User: The target is a penicillin-binding C-terminal domain-containing protein from the Bacteroidota/Chlorobiota group, possibly just one domain of it: MAPGVAALTAPPDTLRSSATTGTPLIRALPAQLNNKPVSRYVLLEAPALSGVAGRSFAWIPEGTTPGTHDVRFRAQHPNAEPDTLVLRIELTS

The starting binder is a nanobody, numbered sequentially along its chain: EVQLVESGGGLVQTGDSLRLSCAASGSTSTFFPMAWFRQAPGKQRELVARVDQDGIIFYADFAKVRFTISRDTAKQTVYLQMSSLRPEDTAVYYCAVMYGLKAYWGQGTQVTVSS

Computed backbone of the complex, before any changes:
């Protein structure tokens, strides 16, 4: 694919958050992605002390190096193919 | 109060295997997610592997081939099977759990891999 055509391809949805070492991060995830309701989020790539319950993501950033951390989710839809959601977290000390 | 106790560390040679154990006490509930970290002298603590409440496992790149995390929910215990150990695996290995939006850490177990 030519470089100009790649620029027309939409990137995956990316949400952003900030976190500080020693303080839990709790983030509500979207109820809809690409105009479709999300029935479940499943973690694909995530920091060690993190989890998802329903639409709530929680992370306790202990033992984790400051910097940029991406969390990847599979967003399942009732009657459609899943989507990928990325939560990009900037962790400061 | 949640307490974690790691065991299974020791002095081994390059190429050896070890199985680390982390036993939770002070509660009857299952603890999730659970993770292994390690810290070598003079270095920052780094993730080795984690398992979440759905059983989804993630490994750090250095651990993907040589290490296996597993759990025994009946015993509230998580394991780290380490194979093909190298001197660079020398570190204190820590178990951690997230429970009630708080992290609990064990005291650590020393793994030393000689050449």
């Amino acid at each position: 694919m030519a470089p100009g055509v790649a620029a027309l391809t939409a990137p995956p949805d990316t949400l952003r958050s900030s976190a500080t070492t020693g303080t839990p991060l709790i983030r509500a995830l979207p109820a809809q992605l690409n105009n479709k309701p999300v029935s479940r989020y499943v973690l694909l790539e995530a920091p060690a002390l993190s989890g998802v319950a329903g639409r709530s993501f929680a992370w306790i950033p202990e033992g984790t190096t400051p910097g940029t951390h991406d969390v990847r989710f599979r967003a399942q839809h009732p009657n459609a193919e899943p989507d990928t959601l990325v939560l990009r977290i900037e962790l400061t000390s | 109060e949640v307490q974690l106790v790691e065991s299974g560390g020791g002095l081994v040679q390059t190429g050896d295997s070890l199985r680390l154990s982390c036993a939770a006490s002070g509660s009857t509930s299952t603890f999730f997610p659970m993770a292994w970290f390690r810290q070598a002298p003079g270095k920052q603590r780094e993730l080795v592997a984690r398992v979440d409440q759905d059983g989804i496992i993630f490994y750090a790149d250095f651990a993907k081939v040589r290490f296996t995390i597993s759990r025994d929910t009946a015993k509230q215990t998580v394991y780290l099977q380490m194979s093909s150990l190298r001197p660079e695996d020398t570190a204190v290995y820590y178990c951690a759990v997230m429970y009630g939006l708080k992290a609990y850490w064990g005291q650590g177990t020393q793994v030393t891999v000689s050449s």

How does it sit?

Expert: All structures and binding outcomes here are computed predictions, not measurements. The binder's framework residues F37 and L47 rest on target A48, with F37 also reaching G63, and W105 lies against target E62 and G63, hydrogen bonding to E62. In CDR2, R50 and Q53 hydrogen bond to the backbone of target P47 and V52 respectively, and D54 forms a salt bridge with target R40. In CDR3, A96, M98, L101 and A103 cover a largely nonpolar surface including target I26, L49 and I60.

User: If the binder's I56F mutant were made, would it lose grip on the target?

Expert: Yes, its predicted grip loosens. I56, in CDR2, only brushes target V42 and L43, and the mutant has no reliable pose. A rigid ring may fit poorly here, though such light contacts explain little.

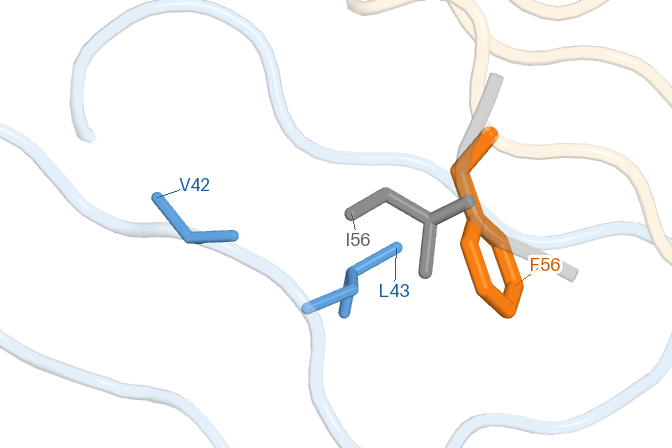
I56F near target V42 and L43, with the old side chain gray, the new one orange and target residues blue. Dashes in these pictures mark polar contacts in a single prediction; the discussion ignores those that don't recur across predictions.

User: Would P33A be worth keeping for binding purposes?

Expert: Yes, predicted binding improves, and this mutant becomes the current lead. In CDR1, proline and alanine alike graze target A48, L49 and S50, so the contacts don't explain the gain. Removing the proline ring may let the backbone settle while keeping the side chain small.

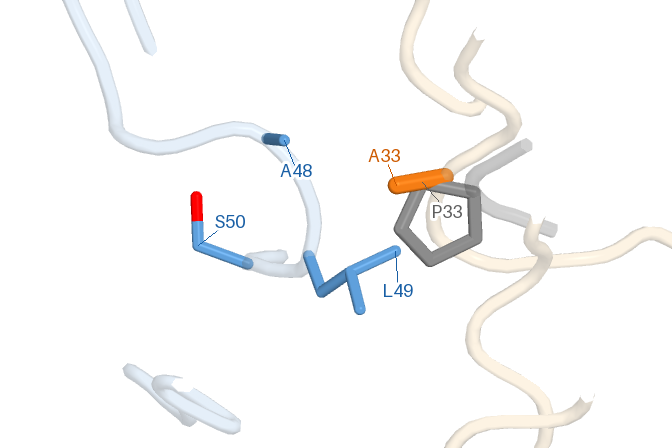
P33A beside target A48, L49 and S50.

User: If we introduce M98Y, should we expect the binder to improve?

Expert: No, expect a steep decline. In the current lead, M98 of CDR3 nestles against target L49, S50, A58 and I60. With tyrosine, no dependable pose emerges. A flexible, nonpolar methionine can probably follow this surface in a way that a broad, stiff ring cannot.

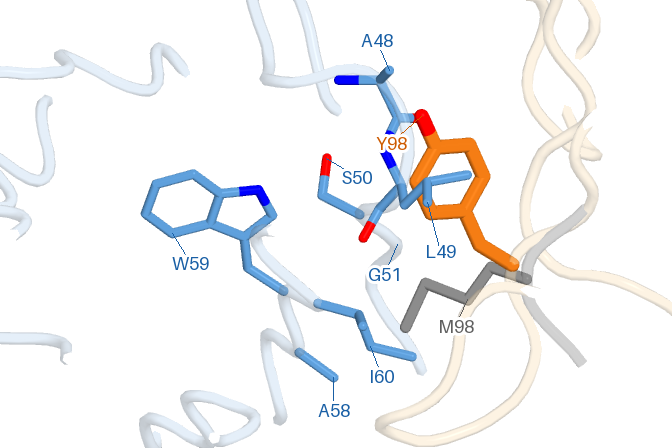
M98Y laid onto the earlier design's pose, with target L49, S50, A58 and I60 among the residues drawn.

User: Characterise the binding outcome of A103L.

Expert: Severely impaired binding is predicted. A103, in CDR3, sits against target I60, while the leucine mutant's placement is uncertain. Leucine is just as nonpolar, so the likely problem is that the gap has room for little more than a methyl group.

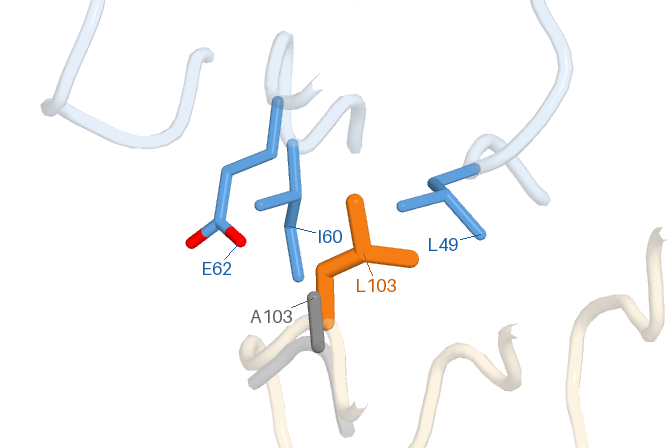
A103L laid onto the earlier design's pose, near target L49, I60 and E62.

User: Would R50G bind any differently from the current lead?

Expert: Yes, far more weakly in the prediction. The binder's R50 hydrogen bonds to the backbone of target P47, A48 and S50 and leans on A48. Arginine's long reach and multiple donors suit exposed backbone carbonyls. Glycine offers neither, which may be why the mutant finds no settled pose.

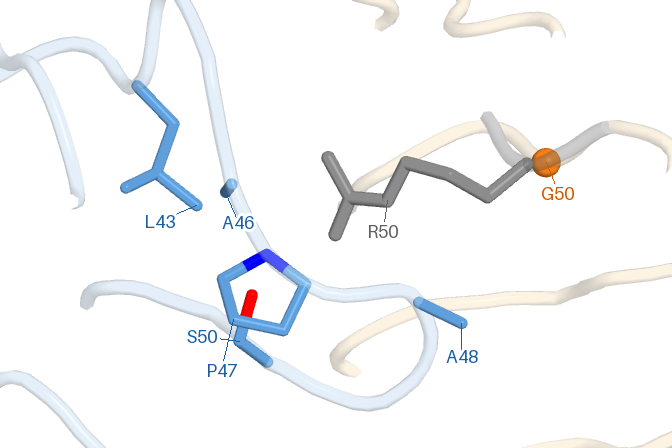
R50G laid onto the earlier design's pose, near target P47, A48 and S50.

User: Would L101K cost the binder its grip?

Expert: Yes, the modelled grip loosens greatly. L101, in CDR3, rests on target I26, one hydrocarbon side chain against another. The lysine mutant cannot be placed with confidence, plausibly because it brings a charge to a greasy patch.

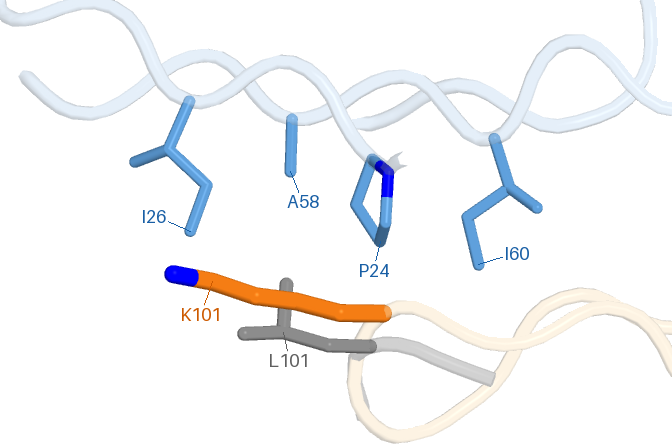
L101K laid onto the earlier design's pose, near target P24, I26, A58 and I60.

User: Is M98E worth adopting?

Expert: No, predicted binding declines sharply. Methionine's fit against target L49, S50, A58 and I60 gives way to an unresolved pose. Glutamate is similar in length, so the likelier cost is burying a charge on a mostly nonpolar surface.

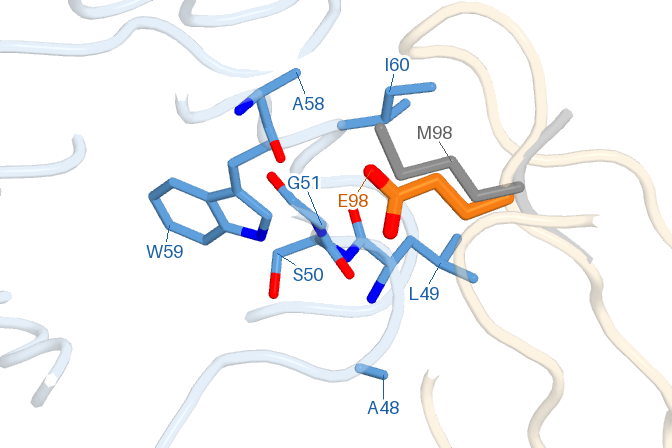
M98E laid onto the earlier design's pose, facing target L49, S50, A58 and I60.

User: Should we expect an improvement from D54N?

Expert: Yes, improvement is expected, and the current lead now carries P33A and D54N. The salt bridge from this CDR2 position to target R40 becomes a neutral hydrogen bond, and the binder's R50 gains packing on target A46. An amide may be cheaper to strip of water than a carboxylate while still engaging the arginine.

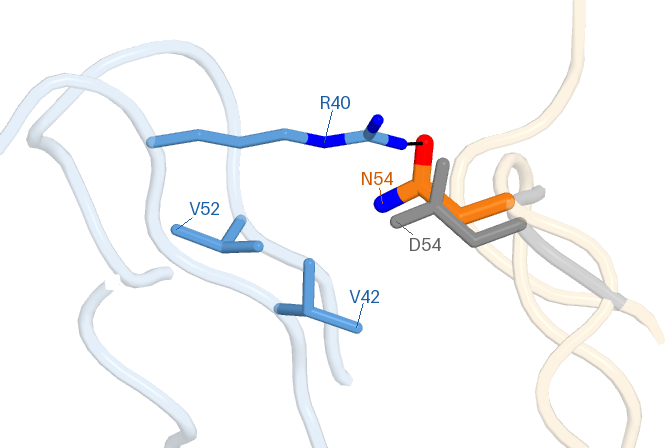
D54N with target R40, V42 and V52.

User: How would you characterise L101F?

Expert: Predicted binding is impaired. Phenylalanine keeps leucine's contact with target I26 and also reaches target A58, but the binder's N54 loses its hydrogen bond to target R40. The larger ring may shift the binder enough to cost more than it adds.

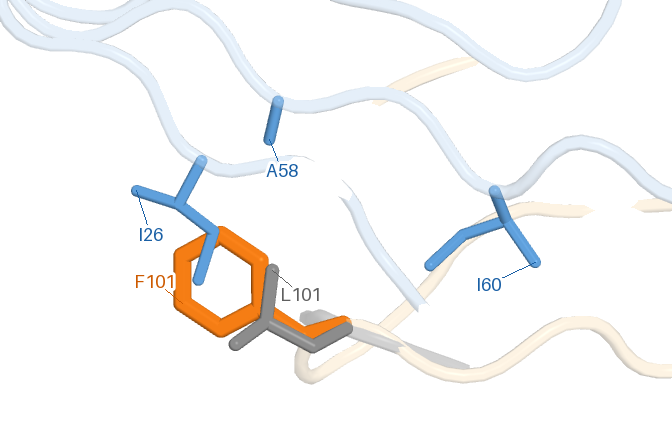
L101F with target I26, A58 and I60.

User: Does F58Q make any difference to binding?

Expert: Yes, the mutant is predicted to bind much more strongly, and the substitution joins the current lead. The binder's F58, in CDR2, has no lasting contact with the target. Glutamine lies against target E45 and A46 and hydrogen bonds to the A46 backbone. Its amide can pair with an exposed strand backbone as a phenyl ring cannot, which probably explains the gain.

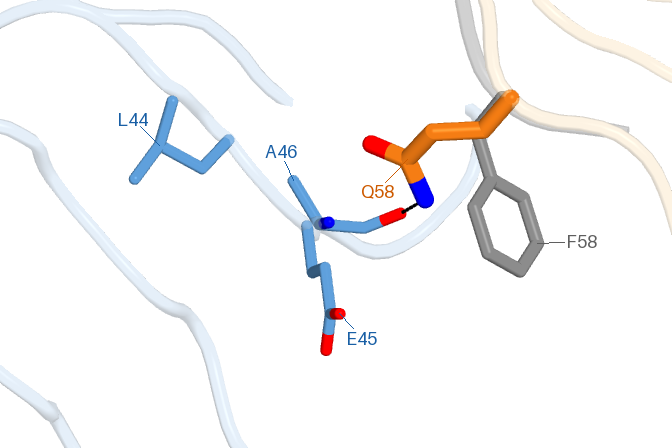
F58Q with target L44, E45 and A46.

User: Would the D52S mutant lose grip?

Expert: Yes, its computed grip loosens. The binder's D52 only skims target L43, and serine makes no persistent contact. Elsewhere, binder N54 loses its hydrogen bond to target R40, and binder Q58 its packing on target A46. This suggests that aspartate helps hold CDR2 in shape for its neighbours.

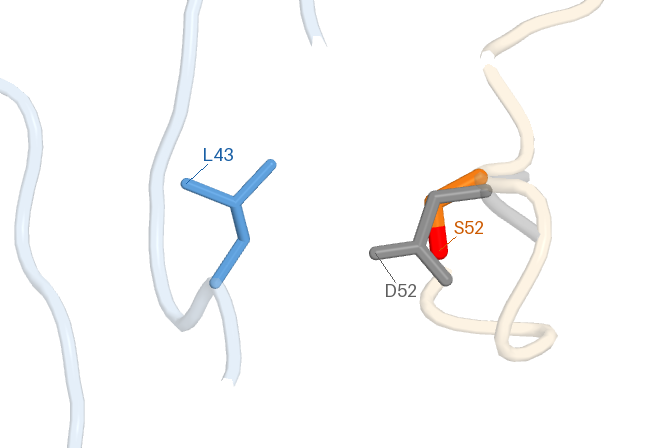
D52S near target L43.

User: Would A33L be worth keeping?

Expert: No, predicted binding declines heavily. Alanine lightly touches target A48 and S50, whereas leucine presses on target L49. Binder F37 gains contact with L49 and binder R50 a hydrogen bond to S50, but they lose packing on target G63 and P47 respectively, and binder Q58 comes off target E45. The extra bulk seems to push the interface out of register.

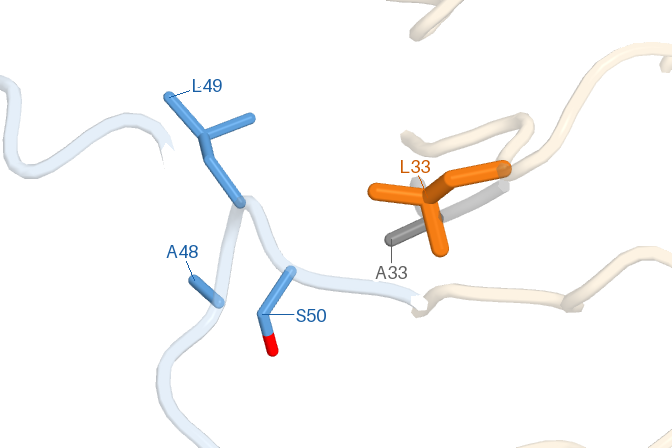
A33L with target A48, L49 and S50.

User: If we introduce Y99E, should the binder improve?

Expert: No, expect no meaningful change, and the current lead stays. Neither tyrosine nor glutamate at this CDR3 position holds a contact with the target, which is presumably why even a new charge is tolerated.

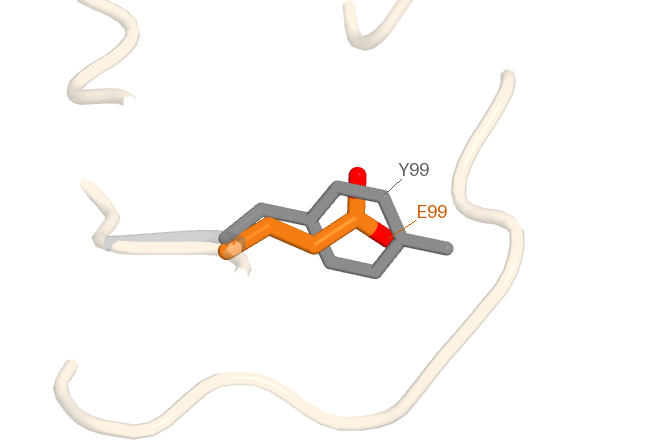
Y99E, with no target residue close enough to be drawn.

User: Characterise the outcome of R50V.

Expert: Greatly impaired binding is predicted, with no trustworthy pose. Arginine packs against target P47 and A48 and bonds to the backbone there and at target S50. Valine offers some nonpolar bulk but, like glycine, lacks the reach and side-chain donors that this loop appears to need.

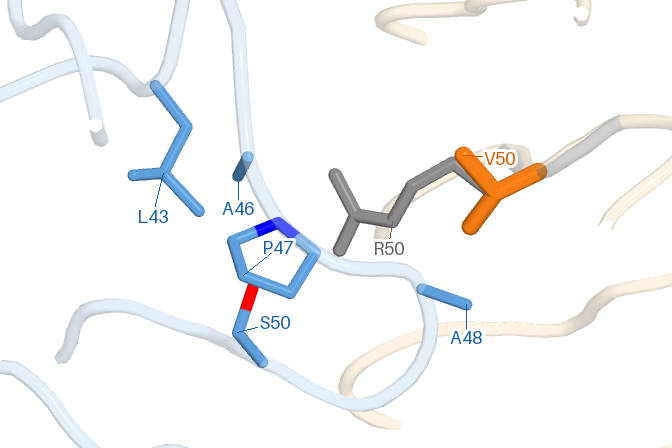
R50V laid onto the earlier design's pose, near target P47, A48 and S50.

User: Would L101M bind any differently from the current lead?

Expert: Yes, more weakly in the prediction. Like phenylalanine, methionine keeps target I26 and adds target A58, so the contacts alone don't account for the decline. Both cost less than lysine, suggesting that nonpolar character matters most and that leucine's compact, branched shape fits best.

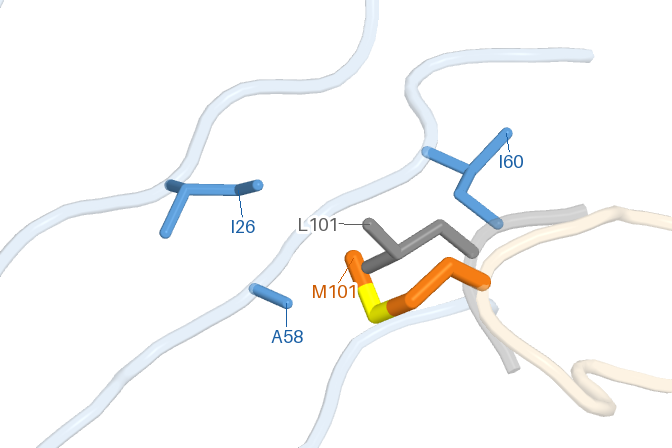
L101M with target I26, A58 and I60.

User: Would A96Y loosen the binder's grip?

Expert: Yes, drastically, according to the prediction. A96, at the base of CDR3, tucks against target L49, and the tyrosine mutant has no convincing pose. A large ring probably takes the space that L49 needs.

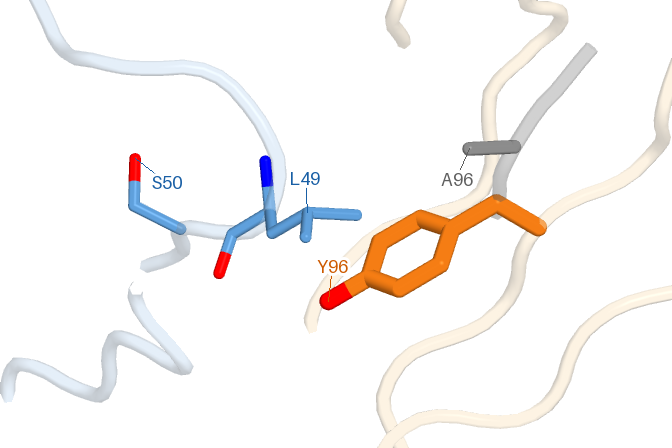
A96Y with target L49 and S50.

User: Is A96R worth adopting for binding?

Expert: No, modelled binding falls steeply. Arginine keeps alanine's contact with target L49 and adds a salt bridge to target E62, while binder F32 gains target A58. However, binder F37 and W105 both come away from target G63. As with tyrosine, size is the likely problem, here prying the framework off the target's loop.

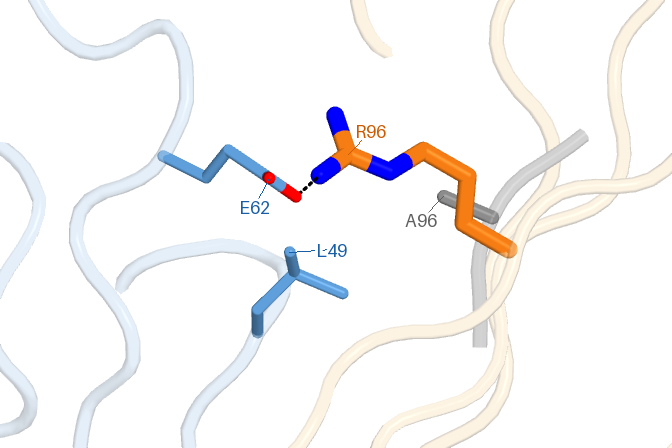
A96R with target L49 and E62.

User: Should we expect M98R to improve the binder?

Expert: No, expect a large decline. Arginine retains methionine's contacts with target L49, A58 and I60 but drops S50. Binder A33 gains target L49, and binder F32 loses target G51. Together with tyrosine and glutamate, this suggests a site suited to a slender, uncharged, nonpolar side chain.

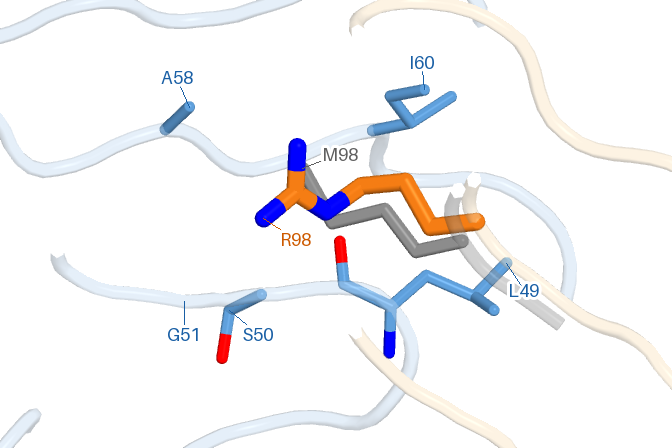
M98R with target L49, S50, G51, A58 and I60.

User: Which design comes out best overall?

Expert: The one carrying P33A, D54N and F58Q, which has a confidently modelled interface and is predicted to bind far better than the start: EVQLVESGGGLVQTGDSLRLSCAASGSTSTFFAMAWFRQAPGKQRELVARVDQNGIIQYADFAKVRFTISRDTAKQTVYLQMSSLRPEDTAVYYCAVMYGLKAYWGQGTQVTVSS

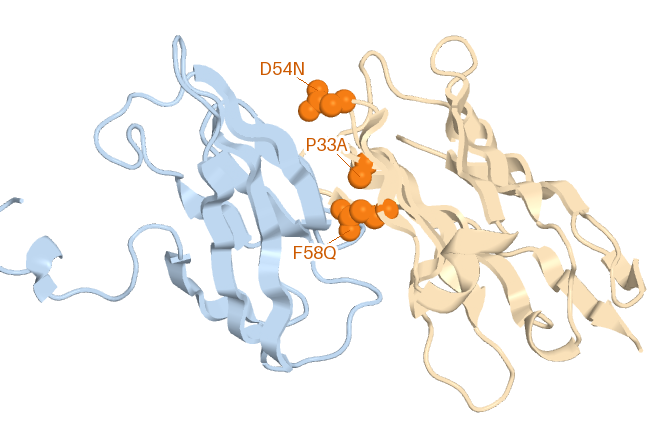
The whole final complex, target pale blue and binder pale orange, with side chains that differ from the start as orange spheres.

User: What does this target want from a binder?

Expert: The predictions favor a close nonpolar fit bordered by hydrogen bonds. On the nonpolar side, they favor the binder's flexible M98 over target L49, A58 and I60, compact L101 on target I26, and small alanines at binder positions 33, 96 and 103. Binder F37, L47 and W105 cover target A48, L49, E62 and G63 between them, though no substitution tests their role.

On the polar side, they favor the binder's R50 for the backbone of target P47, A48 and S50, Q58 for the backbone of target A46, and neutral N54 for target R40, with binder D52 retained as likely support.

They disfavor added bulk at binder positions 33, 96 and 103, aromatic rings at 56, 98 and 101, charges at 98 and 101, and shortening R50. An extra contact or salt bridge is not expected to help when it displaces the existing fit.